# Tuning an antibody against anaerobic ribonucleoside-triphosphate reductase

The target is anaerobic ribonucleoside-triphosphate reductase, of which the sequence here may be a single domain. Its site spans strands, adjoining loops and a helical face, and the binder is an antibody Fv made of VH and VL chains. All structures and binding outcomes below are computed predictions, not assay results.

Target sequence: MHILLDLVSKEIKMVVVIKRDGSNQPFDINKIVNAILSAQEKIGKSDFDQALQVSLQVQDKVIHDESITIPEMHEVVEYTLMENNLFPVAREYIAYRSHRDTLRGLGGQDA

Starting design: VH: QVQLVQSGAEVKKPGASVKVSCKAFGYTFTNYIIHWVRQAPGQGLEWVGWIFPNNGNTNYAQKFQGRVTMTRDTSISTAYMELSRLRSDDTAVYYCARPGNLFNDIGIWGQGTMVTVSS VL: DIQMTQSPSSVSASVGDRVTIACRASESISYQVNWYQQRPGKAPQLLIYAASYLASGVPSRFSGSGSGTDFTLTINSLQPEDFATYYCQQFVNERSTFGGGTKLEIK

The predicted pose of the binder on its target:
């Protein structure tokens, strides 16, 4: 197989998100935007442009993967927030995620 | 190149069912939802629902709940929409479409399938 | 399902005019509105995403505004290629609803 032909014939891919129960869902950037907005709101610094720009950067990092798990997606969001020097927002995002993981471990529901 | 190719025009009587097919090319069929949207002659766009071909999960507009069934065959990269108990006001062009990867847009459209329901 | 009420249903205008098209949601949808342009015989094309952000390649004479339930699309200084039908779309909870459309015609 000629390497140039392989590159031209490659399929355009969209990442599939793998939930904790193993089921699949389509990628939805809106869920990322809303999660970042929630973290911003907790520090009293709602900023939709910032939430959108970080979410687009996350999309750009993951959209070429074949699949990504929910924990892996959260790591990309956290890393991307820190890359943008948004450490207070990242702290709140991590704290919220850690709280939800604790509630899930105790039989809690996702928010 | 990404494209969606739909089955041909259908003429049906009231009370019948119609099944429209949508074959996907140029991308990984199971990774994108497929929307179905209809447009009656001279009218606006109406969202019917979507299917996620990966697992067959569906989401239907309330207006069509109970009359529409969306399925897929992943072995031939084809989605289907079946509408039952047809009425004359179901006459429309039916489109399949997939996201263009920006803010839940409906960005890549099939050529449309005209369904005519007449007595 | 969330209903999107679009007004006016048609508008007649001249090249160079300013036109405003409104879309009202039956409940709060925050920023979750896209706007599309559909030319006759063509599929719709994304114009505005997330209420107010221009899609790539869209001229700056287009703008979107609003949040909550009330949204507007504004076209400044209409051009001949802008005579088309415009739709708003909500996408709350992985569902979608289109507005009824606004046909923009040459006066």
């Amino acid at each position: 197989m000629h390497i140039l032909l392989d590159l031209v014939s490659k399929e355009i891919k969209m990442v599939v998100v793998i939930k904790r129960d193993g089921s699949n869902q389509p990628f939805d950037i809106n869920k990322i935007v809303n999660a970042i907005l929630s973290a911003q709101e907790k520090i009293g610094k709602s900023d939709f442009d910032q939430a959108l720009q970080v979410s687009l950067q996350v999309q750009d990092k993951v959209i070429h993967d074949e699949s990504i798990t929910i924990p892996e997606m959260h790591e990309v969001v956290e890393y991307t927030l820190m890359e943008n020097n948004l450490f207070p927002v990242a702290r709140e995002y991590i704290a919220y995620r850690s709280h939800r993981d604790t509630l899930r471990g105790l039989g809690g529901q996702d928010a | 190149q990404v494209q969606l190719v739909q089955s041909g025009a259908e003429v049906k009587k009231p009370g019948a069912s119609v099944k429209v097919s949508c074959k996907a090319f140029g991308y990984t069929f199971t990774n994108y939802i497929i929307h179905w949207v209809r447009q009656a002659p001279g009218q606006g766009l109406e969202w019917v629902g979507w299917i996620f071909p990966n697992n067959g999960n569906t989401n239907y507009a309330q207006k069509f709940q109970g009359r529409v069934t969306m399925t897929r065959d992943t072995s031939i990269s084809t989605a289907y929409m079946e509408l039952s108990r047809l009425r004359s006001d179901d006459t429309a062009v039916y489109y399949c479409a997939r996201p263009g990867n920006l803010f839940n847009d409906i960005g890549i459209w099939g050529q449309g399938t005209m369904v005519t329901v007449s007595s | 399902d969330i209903q999107m009420t679009q007004s006016p249903s048609s508008v007649s205008a001249s090249v160079g005019d300013r036109v405003t098209i409104a879309c009202r949601a039956s409940e709060s949808i925050s920023y979750q509105v896209n706007w599309y342009q559909q030319r006759p015989g063509k599929a719709p094309q994304l114009l505005i995403y997330a209420a107010s952000y221009l899609a790539s390649g869209v001229p700056s004479r287009f703008s979107g505004s609003g949040s909550g339930t009330d949204f507007t699309l504004t076209i400044n200084s209409l051009q001949p290629e802008d005579f088309a039908t415009y739709y708003c779309q909500q996408f709350v909870n992985e569902r979608s609803t289109f507005g009824g459309g606004t046909k923009l015609e040459i006066k």

Numbering runs sequentially along each chain, not by an antibody scheme. Binder residues are marked VH or VL, and unmarked residues belong to the target.

At the start, CDR-H1 and CDR-H2 cover K13, M14, V16 and N24 to P26. CDR-H3 reaches the helices at I29, V33, L52 and Q59, while VL lies around N30 and F48. Each trial makes one or more swaps in the reference, meaning the best design so far, and is compared with it.

## Trial 1

Is the VH N54Y plus VL F91N variant predicted to be affinity-enhancing, affinity-reducing or neutral?

Result: Strongly affinity-reducing. In the reference, VH N54 in CDR-H2 hydrogen-bonds to N24, and VL F91 in CDR-L3 rests against N30. The variant has no reliable modelled pose. A bulky tyrosine may fit poorly where a small amide meets N24, but this trial cannot separate the two swaps.

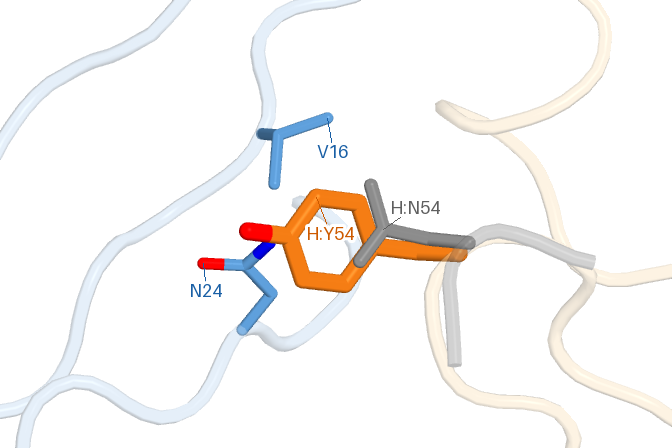
VH N54Y is laid onto the reference pose near V16 and N24, with the old side chain gray, the new one orange and target residues blue. Only one of the repeated predictions is pictured each time, with dashes for its possible hydrogen bonds; the text follows the consensus of the predictions, so the two can differ.

## Trial 2

Does VH L102T with VL F91N hurt or help predicted binding?

Result: It helps, and this variant becomes the reference. VH L102 in CDR-H3 has no consistent contact, whereas the smaller, polar threonine grazes I29 and Q59. VL N91 only brushes N30, where the phenylalanine packed. Nearby, VH F103 gains packing on N30, while VL Y31 loses its hydrogen bond to N30 and its contact with V33.

These mixed changes do not clearly explain the gain, and neither swap can take sole credit. Since VL F91N is tolerated here, VH N54Y is the likelier culprit in trial 1.

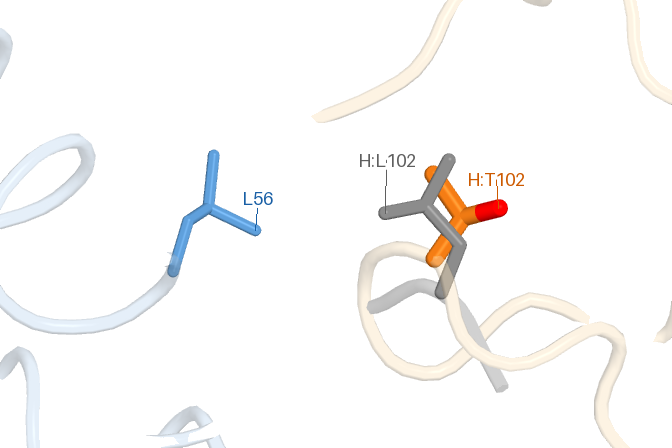
VH L102T is shown beside target L56.

## Trial 3

Judge the VH Y27R plus VH Y32F variant: does predicted binding drop?

Result: Yes, it drops steeply. Both positions lie in CDR-H1, where VH Y27 skims E11 and I12, and VH Y32 lies against K13 and M14. The variant cannot be placed with confidence. Either the added charge or the missing hydroxyl could unsettle this loop.

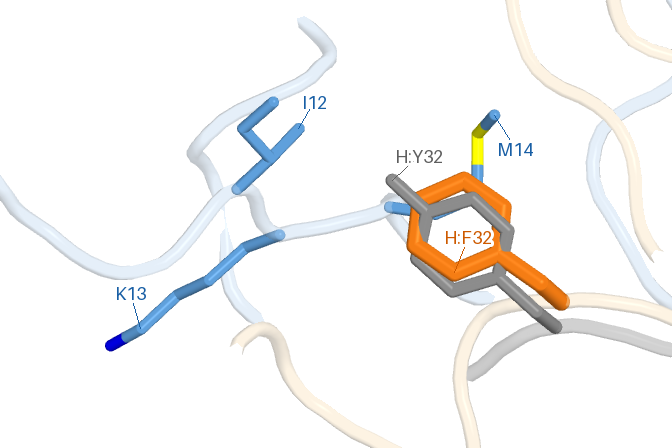
VH Y32F is overlaid on the reference pose beside I12, K13 and M14.

## Trial 4

Is the Fv predicted to be a worse binder than the reference after VH N101V?

Result: Yes, far worse. VH N101 in CDR-H3 packs against M14, and its backbone hydrogen-bonds to Q59. With valine, no dependable pose emerges. Valine branches close to the backbone and allows fewer conformations than asparagine, so it may disfavor the loop shape that reaches Q59.

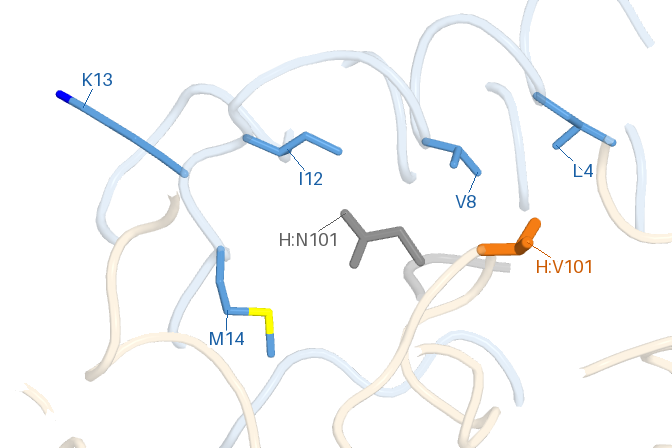
VH N101V is shown with target L4, V8, I12, K13 and M14.

## Trial 5

Does VH F52T with VL A50F weaken or strengthen the modelled association?

Result: It weakens it greatly. The ring of VH F52 in CDR-H2 covers V16, N24, Q25 and P26, while the small VL A50 in CDR-L2 sits against F48. The variant's placement is uncertain. Threonine probably covers too little of the strands, and a new ring may crowd F48, but the effects are not separated.

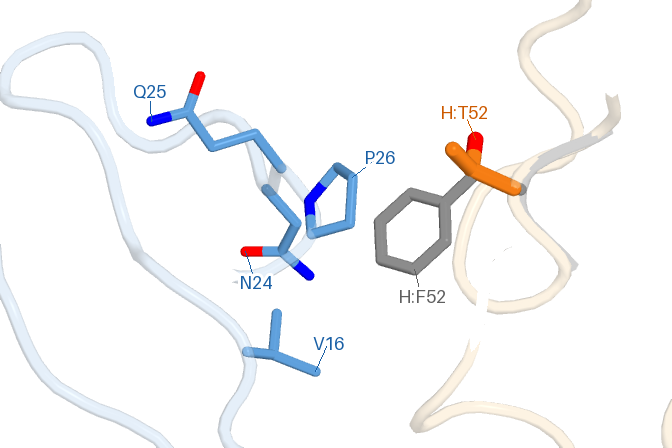
VH F52T is laid onto the reference pose against V16, N24, Q25 and P26.

## Trial 6

Would you classify VH F103V as enhancing, reducing or neutral for predicted affinity?

Result: Affinity-reducing, by a wide margin. VH F103 in CDR-H3 nestles against I29, N30 and L52, and the valine variant finds no convincing pose. Valine is also hydrophobic, so the ring's reach and broad surface are probably what this helical patch needs.

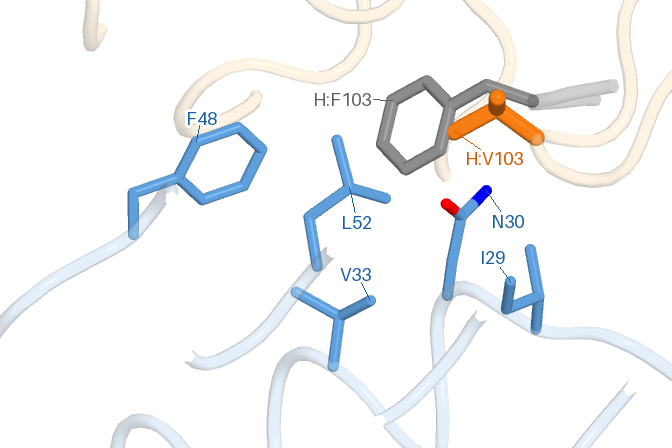
VH F103V is shown among target I29, N30, V33, F48 and L52.

## Trial 7

Do VH T102D and VL Y53D together hurt or help computed binding?

Result: They hurt badly. VH T102 lightly touches I29 and Q59, while VL Y53 in CDR-L2 hydrogen-bonds to D49 and leans on L52. No trustworthy complex is predicted. Aspartate at VL 53 would remove the ring and face a like charge on D49, and a charge near the nonpolar I29 could also be costly.

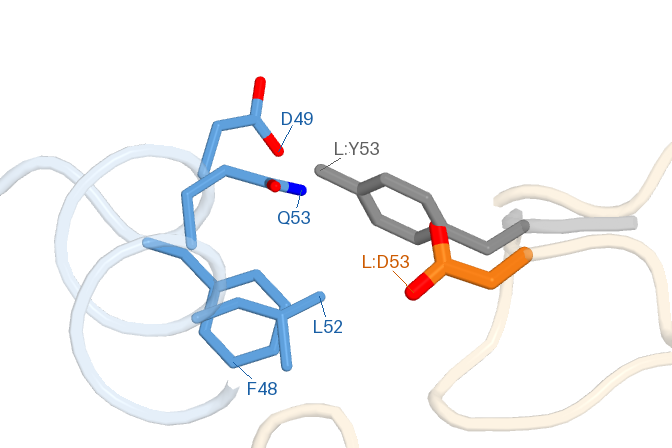
VL Y53D is overlaid on the reference pose near F48, D49, L52 and Q53.

## Trial 8

Judge VH N101V combined with VL Y31T: does predicted binding drop?

Result: Yes, it drops sharply. In the reference, VH N101 contacts M14 and Q59, and VL Y31 in CDR-L1 packs against F48. The variant has no settled pose. VH N101V is already very damaging alone, so this says little about VL Y31T except that it offers no rescue.

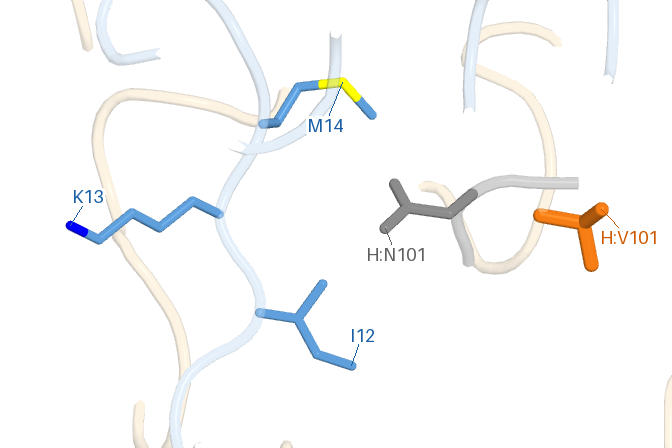
VH N101V is laid onto the reference pose beside I12, K13 and M14.

## Trial 9

Is the Fv expected to bind worse than the reference after VH N31S and VH I106P?

Result: Yes, much worse. VH N31 in CDR-H1 hydrogen-bonds to the M14 backbone and packs against M14 and V16, while VH I106 has no lasting target contact. The variant cannot be positioned reliably. Serine may be too short for that bond, or proline may distort CDR-H3.

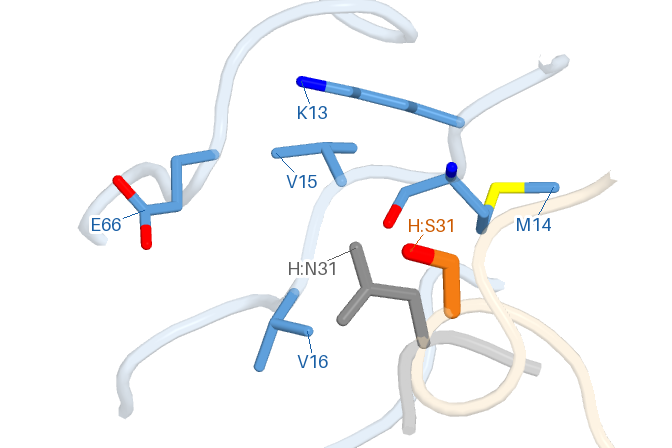
VH N31S is overlaid on the reference pose near K13, M14, V15, V16 and E66.

## Trial 10

Does VH G26E with VH N54K weaken or strengthen the predicted association?

Result: It weakens it greatly. Lysine at VH 54 still lies against N24 but lacks the asparagine's hydrogen bond. Glutamate at VH 26 in CDR-H1 gives up the glycine's faint contact with E11, and VH F103 stops packing on N30. Read with trial 1, this suggests that N24 favors a small amide partner, although neither trial isolates VH 54.

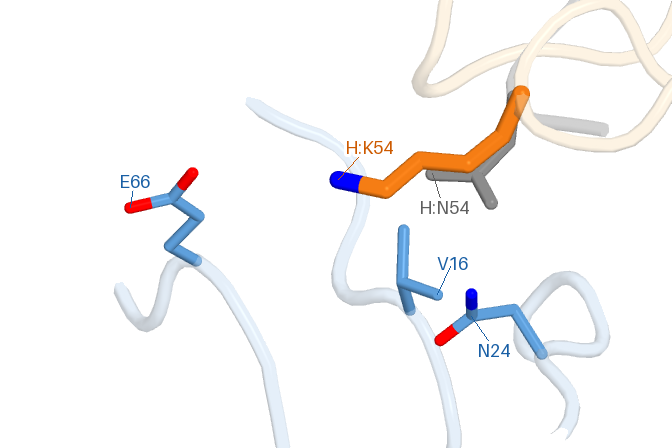
VH N54K is shown with target V16, N24 and E66.

## Trial 11

Is VL N91T predicted to be affinity-enhancing, affinity-reducing or neutral?

Result: Strongly affinity-reducing. VL N91 makes only glancing contact with N30, yet the threonine variant has no credible pose. The contacts do not explain so large a loss.

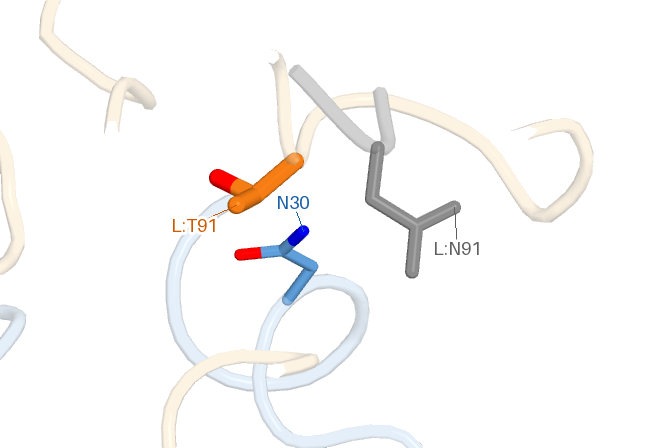
VL N91T is laid onto the reference pose beside target N30.

## Trial 12

Does VL S30N with VL S52R hurt or help predicted binding?

Result: It helps, and both swaps enter the reference. Neither serine holds a steady contact. Now VL N30 in CDR-L1 packs against F48, and VL R52 in CDR-L2 forms a salt bridge with D49, although VH F103 and VL Q32 lose packing on target N30. Longer side chains plausibly extend the interface, with arginine complementing the acid, but each swap's share is unknown.

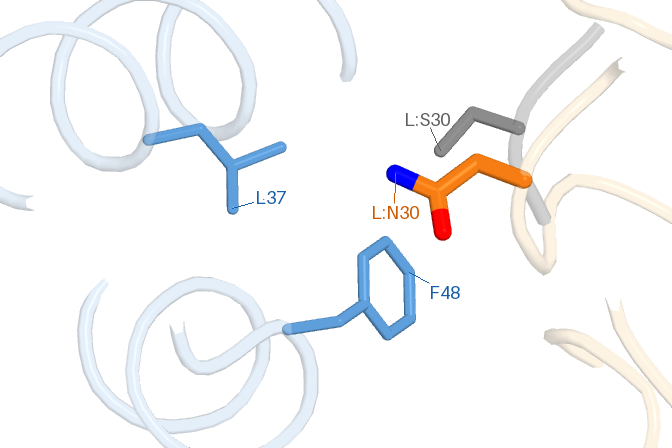
VL S30N is shown with target L37 and F48.

## Trial 13

Judge the VH I33F plus VH N101A variant: does computed binding drop?

Result: Yes, it falls a long way. VH I33 in CDR-H1 rests on P26, and the VH N101 backbone bonds to Q59. The variant yields no reliable arrangement. A ring may crowd P26, and the loss also fits a preference for asparagine at VH 101, though either swap could be responsible.

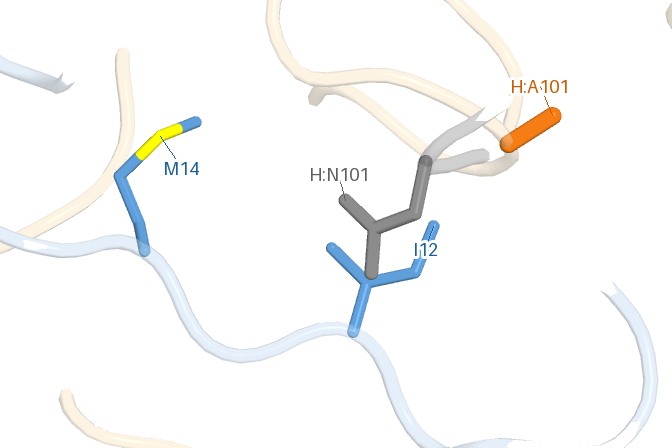
VH N101A is shown with target I12 and M14.

## Trial 14

Is the Fv predicted to be a worse binder than the reference after VH T102S?

Result: No, it is predicted to bind better and becomes the reference. Threonine only grazes L56 and Q59 in the outgoing reference. With serine the pose shifts, and VH S102 packs against F27 and I29, makes a backbone-to-backbone hydrogen bond with I29, and hydrogen-bonds to Q59.

The VH F103 backbone and VL Y31 gain hydrogen bonds to target N30, while VL Q32 and VL N91 lose theirs, and VH N104 loses its bond to D28. Dropping a methyl group while keeping the hydroxyl apparently lets CDR-H3 settle closer.

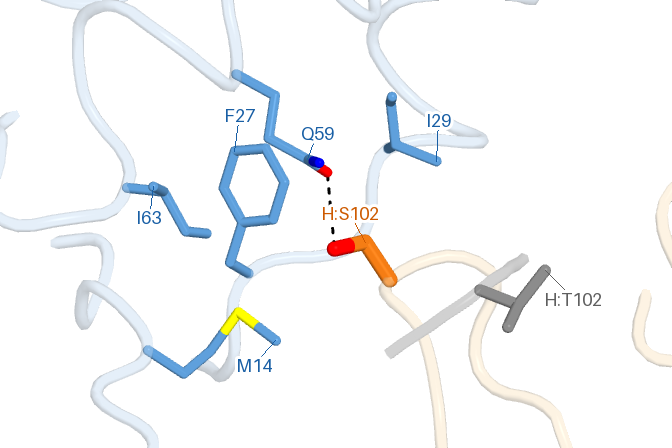
VH T102S is shown near M14, F27, I29, Q59 and I63, with the old binder laid onto the new pose.

## Trial 15

Does VH S102Q with VL R52Y weaken or strengthen the modelled association?

Result: It weakens it severely. Neither new residue keeps a steady contact, so the serine's hold on F27, I29 and Q59 disappears along with the salt bridge to D49. The pose shifts, and VH F103 and VL Y31 lose their hydrogen bonds to target N30. Contacts regained by VH N104, VL A50 and VL N91 do not compensate. Glutamine's length and the lost charge may both contribute.

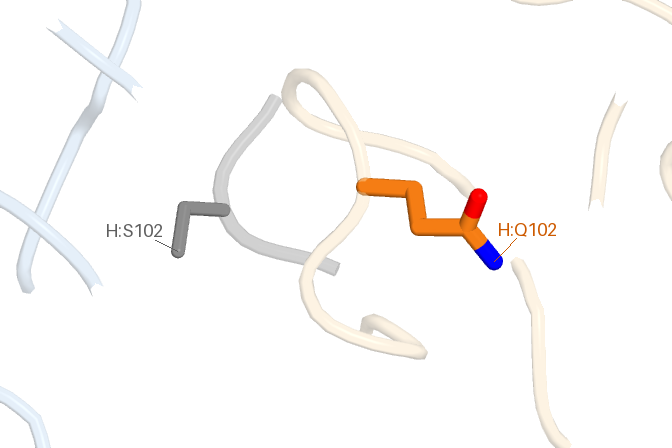
VH S102Q is shown with the old binder laid onto the new pose and no target residue close enough to draw.

## Trial 16

Would you classify VH F103T plus VL R52N as enhancing, reducing or neutral for predicted affinity?

Result: Heavily affinity-reducing. The swaps remove the ring that lies against I29 and L52 and the charge that pairs with D49, leaving no well-defined pose. Trial 6 suggests that losing the ring could suffice, so the cost of VL R52N remains unclear.

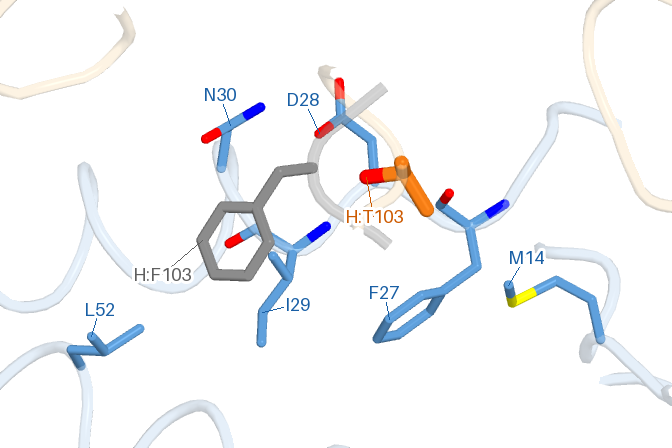
VH F103T is overlaid on the reference pose near M14, F27, D28, I29, N30 and L52.

## Trial 17

Do VH F52S and VH N104H together hurt or help predicted binding?

Result: They hurt greatly. VH F52 spreads over N24, Q25 and P26, while VH N104 in CDR-H3 just brushes D28 and N30. The variant cannot be docked with confidence. As in trial 5, losing the ring is a plausible cause, but the accompanying swap may matter too.

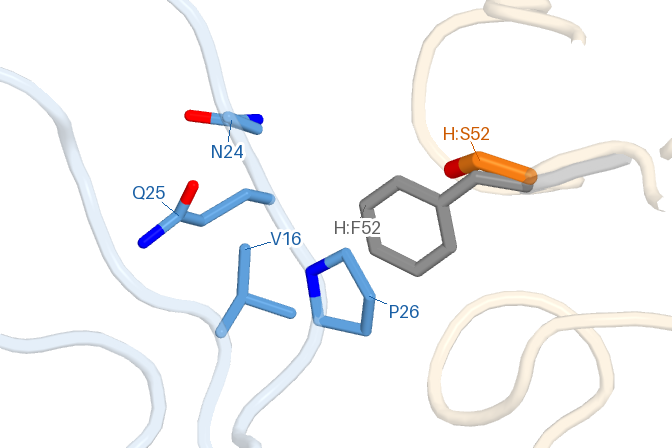
VH F52S is laid onto the reference pose against V16, N24, Q25 and P26.

## Trial 18

Judge the VH G26R plus VH S102V variant: does predicted binding drop?

Result: Yes, it drops. Arginine at VH 26 skims I12, as glycine does. Valine at VH 102 merely grazes L56, giving up the serine's contacts with F27, I29 and Q59. In the shifted pose, VH N101 contacts M14 and Q59 and VH N104 bonds to D28, but VH F103 and VL Y31 lose their bonds to target N30. The branched valine, with no hydroxyl, is the likelier cause, though it is not tested alone.

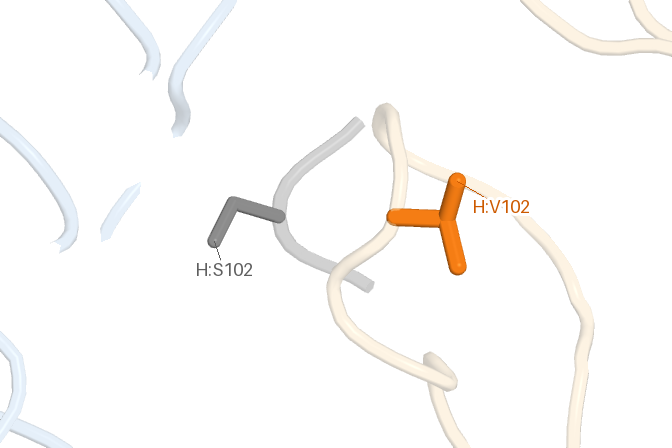
VH S102V is shown with the old binder laid onto the new pose and no target residue near enough to draw.

## The best design

The variant from trial 14 is the best overall. It differs from the start by VH L102S, VL S30N, VL S52R and VL F91N, and is predicted to bind far better, with a confidently modelled interface.

Final design: VH: QVQLVQSGAEVKKPGASVKVSCKAFGYTFTNYIIHWVRQAPGQGLEWVGWIFPNNGNTNYAQKFQGRVTMTRDTSISTAYMELSRLRSDDTAVYYCARPGNSFNDIGIWGQGTMVTVSS VL: DIQMTQSPSSVSASVGDRVTIACRASESINYQVNWYQQRPGKAPQLLIYAARYLASGVPSRFSGSGSGTDFTLTINSLQPEDFATYYCQQNVNERSTFGGGTKLEIK

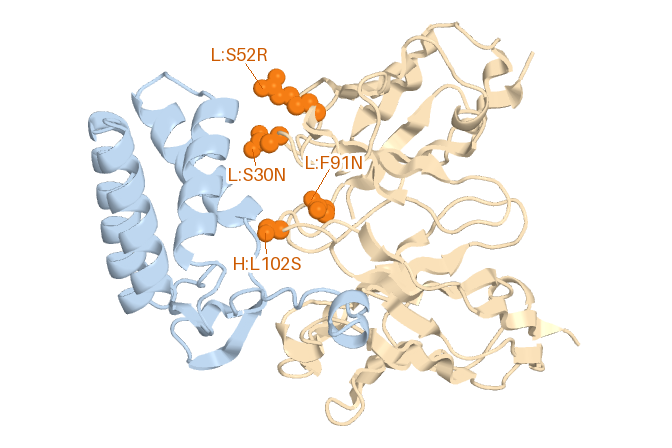
The whole final complex shows the target in pale blue, the binder in pale orange and the side chains that differ from the start as orange spheres.

## What this target wants

In CDR-H3, the predictions favor asparagine at VH 101, a small hydroxyl-bearing serine at VH 102 against F27, I29 and Q59, and a large hydrophobic ring at VH 103 over I29 and L52. Each preference is supported by a swap made alone, as is asparagine over threonine at VL 91.

The remaining preferences rest on contacts and paired swaps. Along the strands and adjoining loop, they point to an aromatic ring at VH 52 and to amides at VH 54 and VH 31 that bond to N24 and the M14 backbone. On the helices, they point to tyrosines at VL 31 and VL 53, which both pack and hydrogen-bond, and to a positive charge at VL 52 opposite D49.

The predictions argue against shrinking the interface rings, placing an acid near D49, putting longer side chains at VH 54 or VH 102, and introducing valine at VH 101 or threonine at VL 91.